User: The target is the periplasmic heavy metal sensor from Geothrix.

Target sequence: MYFRAALILLLSALSLTAQGRLRQDRPRREATERPGAFRRERIAVRLHEIRSRRLQDTLGLSGEKANAIADRWSLFDEDSFARRHQMVQLRQQMNATLVGPGTEEEKNRKVQPVIDQLAVLRQQQEGARKRFEEDIRGSLTPAQQGRFILLVEEFQRSLQEAILERRQDR

Starting binder: SKSDFEELVDMLVEYAKDFVAEAQDVVEEYADSPPSDLRAALQNLYSEYDSDIRATFPGTTLAQVMAFL

Folding the sequences together gives this model.
């Protein structure tokens, strides 16, 4: 789907729902007071609790060790979010340059540093993932490491199955 | 357990509703602004929510969750 087509569909849907608004007509809140910020924090807390419990149950870890791994995992998520958000902004900047006015030479000049920065961020994400995996591995036996790998795969699959199941029950 | 994942999906749907509510506020805030400014503001808001979902739940996107709205 083309970015412009996806944006037009999004704006059309939002315009329809905006006509039936139920929200107050007040200025936008600071970032930490926005509904999304509160929900994100609650999701992160709940995910940490689920991860810690499943680490104990599946790997046989103590509550203290499971919480430490879940803490490290939350830090990796936060770092990954910040980096992905920056990459999205850079991709949007690059697209705006390429579809906008200007000669090809001007576009080449403007886009090259964006391409370079995206490559740096990609390499940083790969490094961050490697360091996260090394930190986890350093605290587990080989059998526990194997169970951790399977736990992560099962978590991702089970979430996708729950999404599909919700869709079918609509 | 299955109840954990059902709860996570519920929380994701509520998160997508938060996006819609904030997007409606952006539309009102930018009512007298150039359309390009409104578009940029909505793109930034969408990317915040989408990036957060993708970073936390690999394989899940805001678009997937918004299908329930």
């Amino acid at each position: 789907m083309y970015f412009r087509a996806a944006l037009i569909l999004l704006l059309s849907a939002l315009s329809l729902t905006a006509q039936g608004r139920l929200r107050q007509d007040r200025p936008r809140r600071e970032a930490t007071e926005r509904p999304g910020a509160f929900r994100r924090e609650r999701i992160a807390v709940r995910l940490h609790e689920i991860r810690s419990r499943r680490l104990q149950d599946t790997l046989g870890l103590s509550g203290e060790k499971a919480n430490a791994i879940a803490d490290r995992w939350s830090l990796f998520d936060e770092d990954s979010f910040a980096r992905r958000h920056q990459m999205v902004q850079l991709r949007q900047q690059m697209n705006a340059t390429l579809v906008g006015p200007g000669t090809e030479e001007e576009k080449n000049r403007k886009v090259q540093p964006v391409i370079d920065q995206l490559a740096v961020l990609r390499q940083q994400q790969e490094g961050a993932r490697k360091r996260f995996e090394e930190d986890i591995r350093g605290s587990l036996t080989p059998a526990q490491q194997g169970r951790f790998i399977l736990l992560v795969e099962e978590f991702q699959r089970s979430l996708q199955e729950a999404i599909l199941e919700r869709r079918q029950d609509r | 357990s299955k109840s954990d994942f059902e709860e996570l999906v519920d929380m994701l749907v509520e998160y997508a509703k938060d996006f819609v509510a904030e997007a409606q506020d952006v539309v009102e805030e930018y009512a007298d602004s150039p359309p390009s400014d409104l578009r940029a503001a909505l793109q930034n808001l969408y990317s915040e929510y989408d990036s957060d979902i993708r970073a936390t739940f690999p394989g899940t996107t805001l678009a997937q969750v918004m299908a329930f709205l």

All structures and outcomes here are computed, with effects judged from interface scores rather than experiments.

What happens with Arg39Lys, in the binder's second helix?

Expert: Binder Arg39 has no stable contact with the target. The design is far inferior by the score to its parent, the starting binder. Lys39 makes no lasting contact either. Salt bridges from binder Asp4 to target Arg46 and binder Asp52 to target Arg40 disappear, but nothing at the mutated site explains so large a drop.

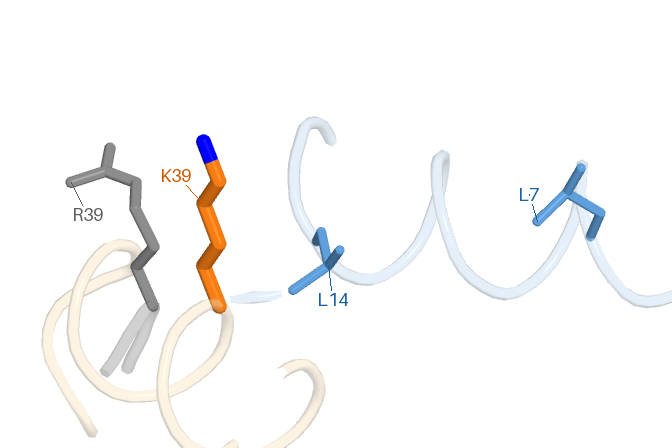
Arg39Lys, with the old side chain in gray, the new one in orange, and target Leu7 and Leu14 in blue. Here and below, any dashes link polar atoms that lie close in one sampled model; the text counts only contacts that most of the models share.

User: What about Asp18Gly with Gln24Ile, both in helix 1?

Expert: Asp18 rests against target Pro35 and Gly36 and forms a salt bridge with target Arg39, while Gln24 has no regular partner. By the score, this pair is much inferior to the parent. Ile24 reaches target Tyr2 and Ala6, but Gly18 only grazes target Arg39. Losing the charge pair and putting flexible glycine in a helix are plausible costs, though neither mutation is tested alone.

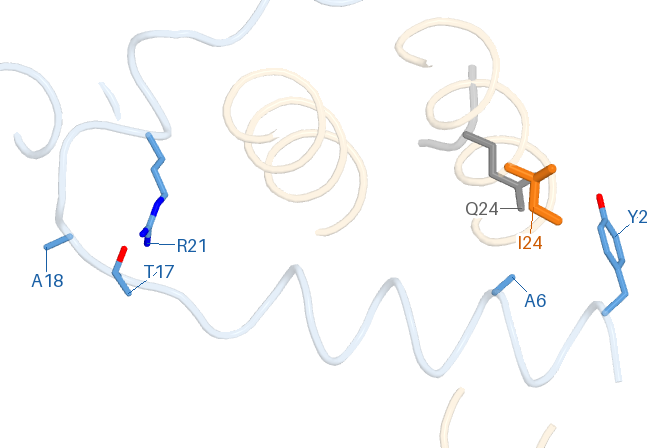
Gln24Ile, with target residues including Tyr2 and Ala6.

User: How does Ala23Phe fare?

Expert: Ala23, in helix 1, just brushes target Leu14. The mutation gives a far inferior score and is dropped. Phe23 lies against target Leu10, but the binder shifts, and its Phe19, Tyr15 and Glu22 lose their contacts with target Leu10, Ile43 and Arg34, respectively. The ring seems to fit only by displacing existing interactions.

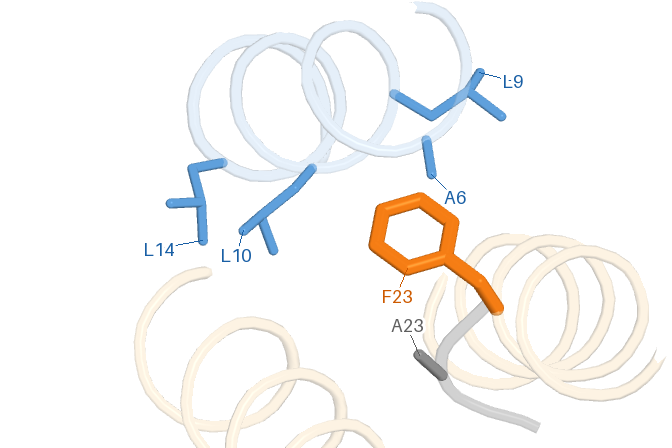
Ala23Phe, with target Ala6, Leu9, Leu10 and Leu14.

User: And Asp18Tyr together with Glu22Trp?

Expert: These helix 1 acids pair with target arginines, Asp18 with Arg39 and Glu22 with Arg34. The design is inferior by a wide margin, so the starting binder remains the parent. Tyr18 finds no stable partner, Trp22 leans on target Arg29, and the binder changes position. This arginine-rich stretch probably suits acids better than bulky rings, although the two effects cannot be separated.

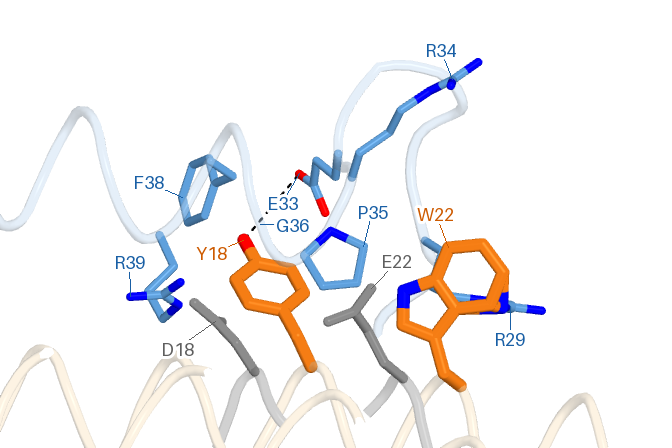
Asp18Tyr and Glu22Trp, with target residues including Arg29, Arg34 and Arg39.

User: What does Asp4Pro do?

Expert: Asp4, near the start of helix 1, touches target Ile50 and forms salt bridges with target Arg46, Arg53 and Arg54. The proline design scores as far inferior and is set aside. Pro4 keeps the Ile50 contact but has no charge to offer the arginine cluster, which is the likely cost.

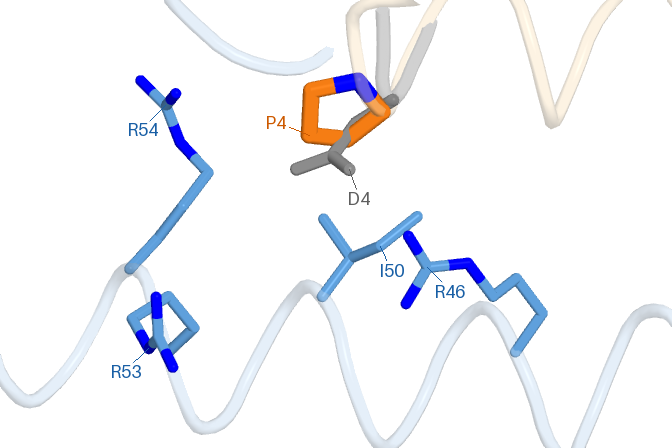
Asp4Pro, with target Arg46, Ile50, Arg53 and Arg54.

User: What comes of Phe5Ala with Ala55Ile?

Expert: Phe5, in helix 1, sits against target Arg54, Phe155, Ser158 and Leu159. Ala55, in helix 2, meets target Ser80 and Phe81. This design is superior by the score and becomes the parent. Ala5 retains Ser158 and Leu159, while Ile55 keeps its partners and adds target Asp77 and Arg84. Isoleucine may fill space that alanine leaves open, and removing the ring may let binder Asp4 settle against target Arg54. Either mutation, or both, could account for the gain.

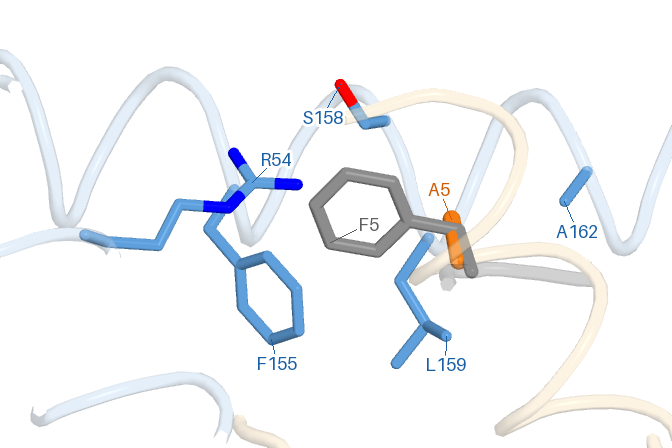
Phe5Ala, with target Arg54, Phe155, Ser158, Leu159 and Ala162.

User: How does Val26Ala compare with that parent?

Expert: Val26, in helix 1, makes only glancing contact with target Arg26. The score marks the design as inferior, so valine stays. Ala26 has no consistent contact, and binder Glu48 loses its packing against target His85. Valine may help support the binder's shape, but the contacts give no clear explanation.

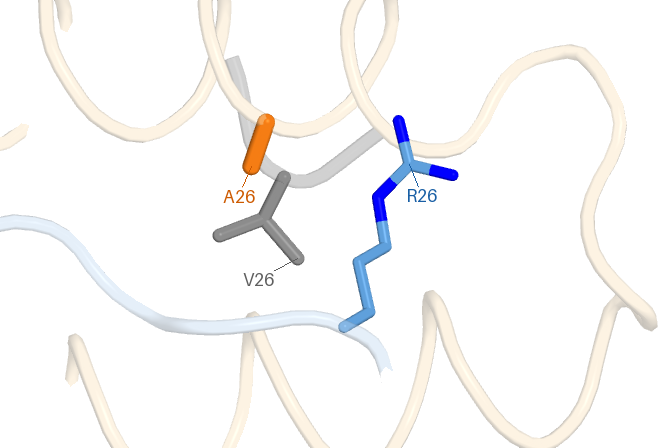
Val26Ala, with target Arg26.

User: What about Phe68Leu, in helix 3?

Expert: Phe68 lies against target Ile163, Arg166 and Arg167. Leucine proves superior by the score and is carried forward. Leu68 stays against both arginines and gains a backbone hydrogen bond to target Arg170. Binder Phe57 now reaches target Phe155 and binder Gln64 hydrogen-bonds to target Gln160, although helix 1 loses some packing. The smaller hydrophobic side chain may let this end of the binder sit more comfortably.

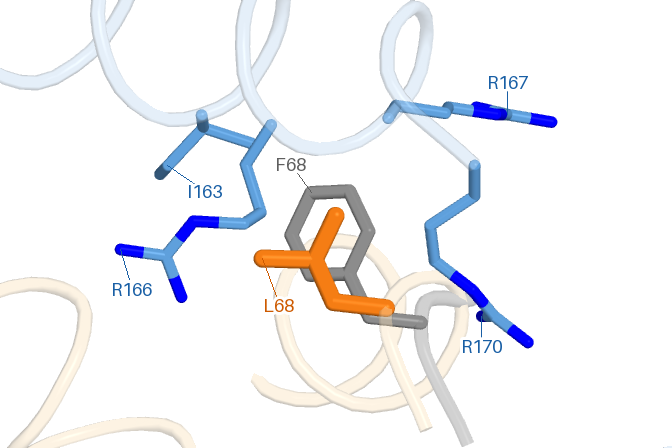
Phe68Leu, with target Ile163, Arg166, Arg167 and Arg170.

User: And Tyr30Glu combined with Arg39Asn?

Expert: Neither Tyr30 in helix 1 nor Arg39 in helix 2 engages the target steadily. The design scores about level with the parent, which is retained. Glu30 remains without a partner, and Asn39 skims target Leu11. Binder position 39 therefore does not seem to require arginine in this setting, and the earlier lysine result remains unexplained.

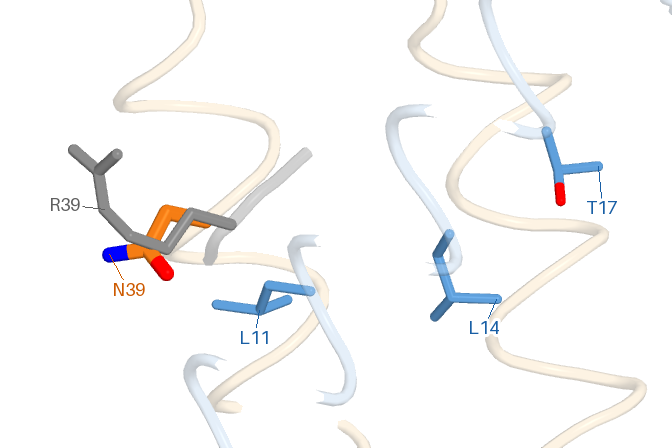
Arg39Asn, with target Leu11, Leu14 and Thr17.

User: What happens with Asp52Trp?

Expert: Asp52, in helix 2, touches target Phe81 and forms a salt bridge with target Arg40. By the score, the tryptophan design is superior, and it takes over as parent. Trp52 lies against both residues and also reaches target Ile43, while binder Glu48 picks up a salt bridge to Arg40. The large ring probably covers this partly hydrophobic patch better, with the arginine still paired to an acid.

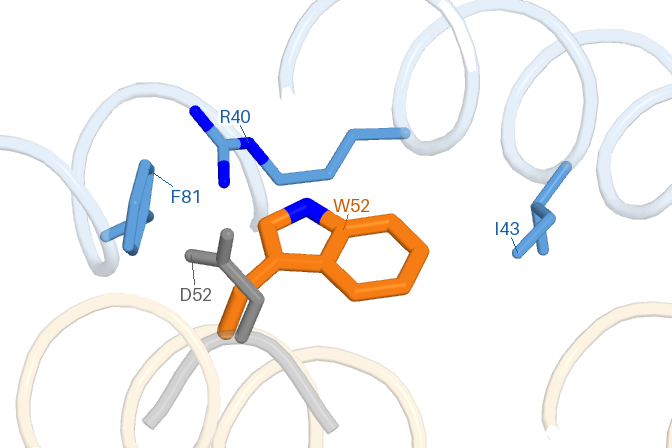
Asp52Trp, with target Arg40, Ile43 and Phe81.

User: How about Leu69Pro, at the binder's C-terminus?

Expert: In this parent, Leu69 has no persistent target contact. The score is essentially unchanged, and leucine stays. Pro69 meets target Arg166 and makes a backbone hydrogen bond to it, while binder Gln64 loses its bond to target Gln160. The gain and loss may offset each other.

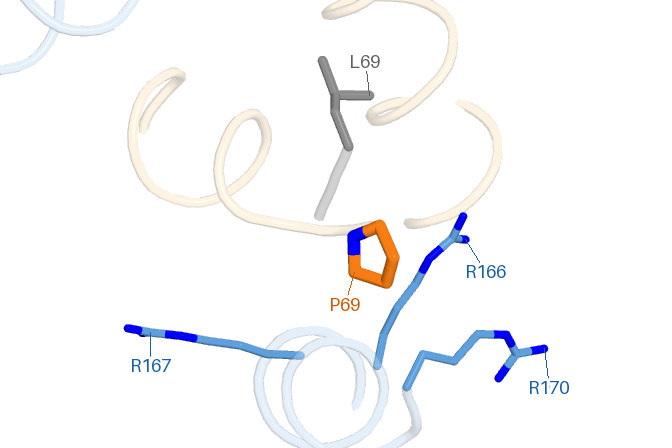
Leu69Pro, with target Arg166, Arg167 and Arg170.

User: What does Asp25Glu change?

Expert: Asp25, in helix 1, is just within reach of target Arg26 and Arg29. The design is neither superior nor inferior, so it is not adopted. The longer Glu25 forms a salt bridge with Arg29, but that arginine is in a loop, where mobility and exposure to water may make a charge pair worth little.

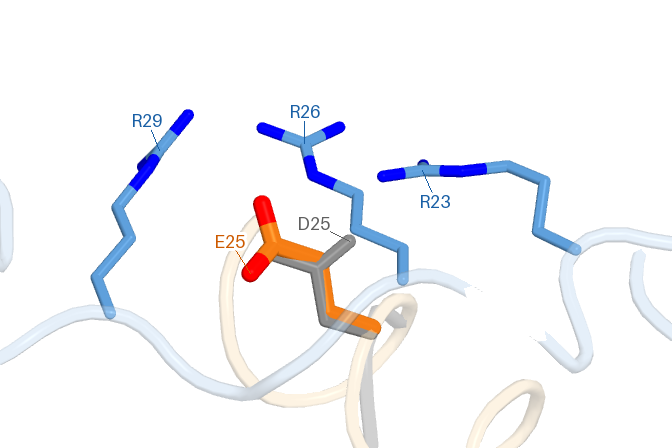
Asp25Glu, with target Arg23, Arg26 and Arg29.

User: And Thr60Ser with Ala67Trp?

Expert: Thr60, in the loop after helix 2, hydrogen-bonds to target Gln160, and Ala67, in helix 3, touches target Arg167. The result is a near tie by the score, and the parent stands. Ser60 preserves the bond, presumably because it too has a hydroxyl group. Trp67 still meets only Arg167, so its bulk appears to add little.

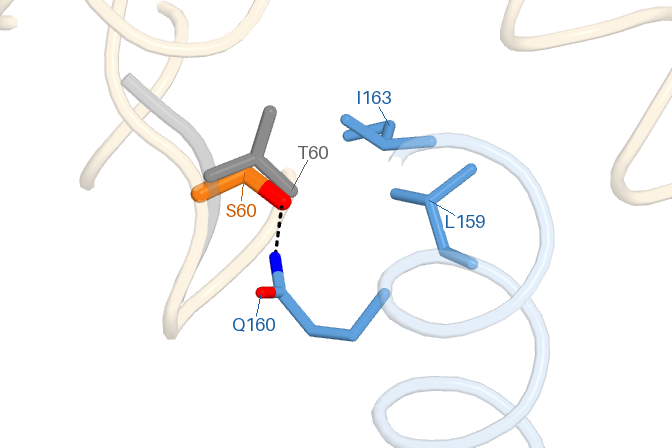
Thr60Ser, with target Leu159, Gln160 and Ile163.

User: How does Gln24Glu do?

Expert: Gln24 now lightly brushes target Leu14 from helix 1. The score hardly moves, and glutamine is kept. Glu24 makes no stable contact, so the added charge apparently has nothing to pair with.

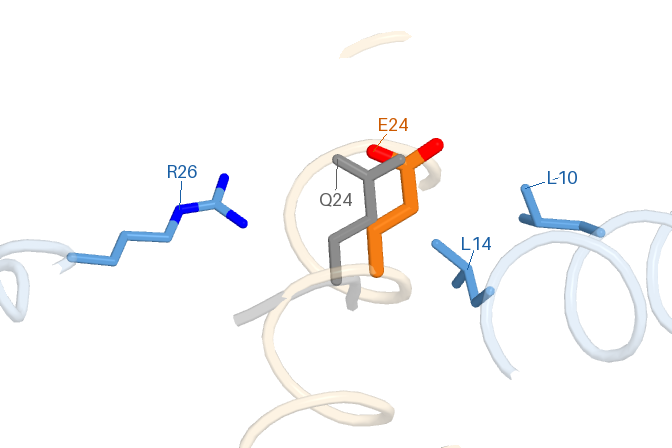
Gln24Glu, with target Leu10, Leu14 and Arg26.

User: What about Leu42Ile?

Expert: Leu42, in helix 2, touches target Leu11 in the starting binder but has no steady partner in this parent. The two designs score about alike, leaving the parent in place. Ile42 only grazes target Leu10 and Leu11, consistent with a mild hydrophobic swap at the edge of the interface.

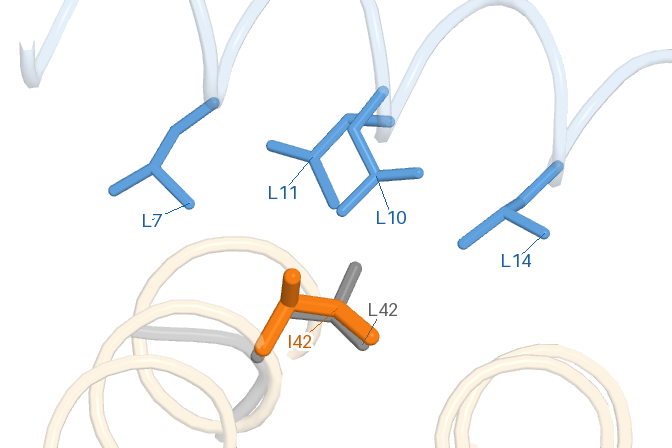
Leu42Ile, with target Leu7, Leu10, Leu11 and Leu14.

User: What is the effect of Arg54Phe?

Expert: Binder Arg54, in helix 2, sits near target Arg84, another positive charge. The design is on a par with the parent and is not taken forward. Phe54 removes that like-charge pairing and rests against Arg84, but binder Asn44 loses its hydrogen bond to target Gln92, and binder Phe57 parts from target Phe155. Those losses may cancel any local benefit.

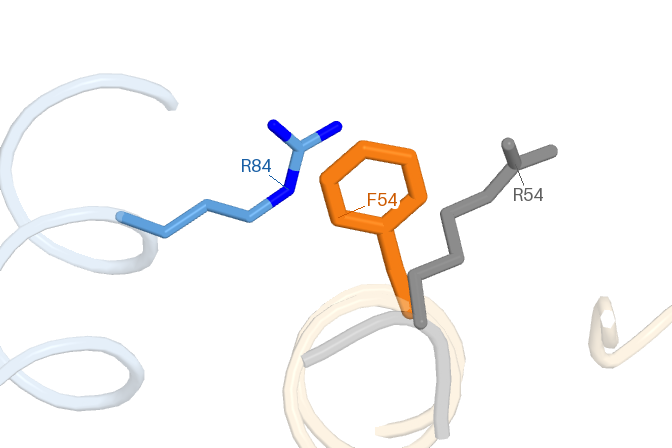
Arg54Phe, with target Arg84.

User: Which design comes out best overall?

Expert: The one carrying Phe5Ala, Asp52Trp, Ala55Ile and Phe68Leu. It is far superior to the starting binder by the score, and its interface is predicted with confidence.

Its sequence: SKSDAEELVDMLVEYAKDFVAEAQDVVEEYADSPPSDLRAALQNLYSEYDSWIRITFPGTTLAQVMALL

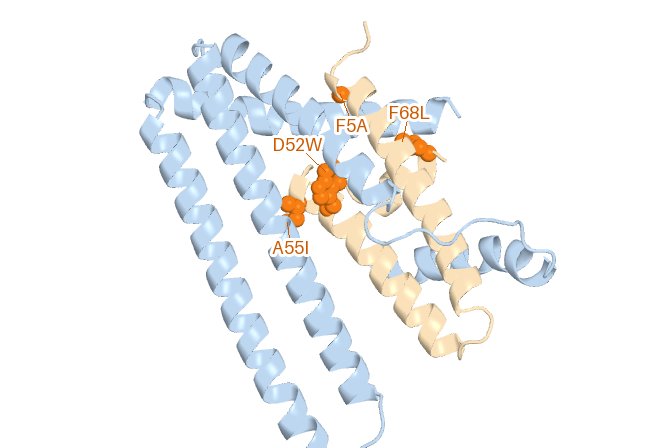
The whole final complex, with the target in pale blue, the binder in pale orange and side chains that differ from the start as orange spheres.

User: So what does this target want from a binder?

Expert: The predictions favor acids facing the target's helical arginines and nearby Arg34, arranged around a hydrophobic center. Binder Asp4 pairs with target Arg53 and Arg54, Asp18 with target Arg39, and Glu22 with target Arg34. Every design that replaces one of these acids is far inferior, though only Asp4 is changed alone.

In the center, the predictions favor a large aromatic residue at binder position 52, against target Ile43 and Phe81, with binder Glu48 pairing with target Arg40. They also favor a branched hydrophobic residue at binder position 55 combined with a small one at 5, and leucine over phenylalanine at 68. Binder Leu8, Met11, Tyr15 and Phe57 supply further modelled packing, but no design varies them.

The changes to avoid are removing those helix 1 acids, putting a bulky ring at binder position 23, trimming Val26 to alanine and, for unclear reasons, placing lysine at binder position 39. Extra contacts at the rim, such as those from binder Glu25 or Pro69, bring no clear predicted gain.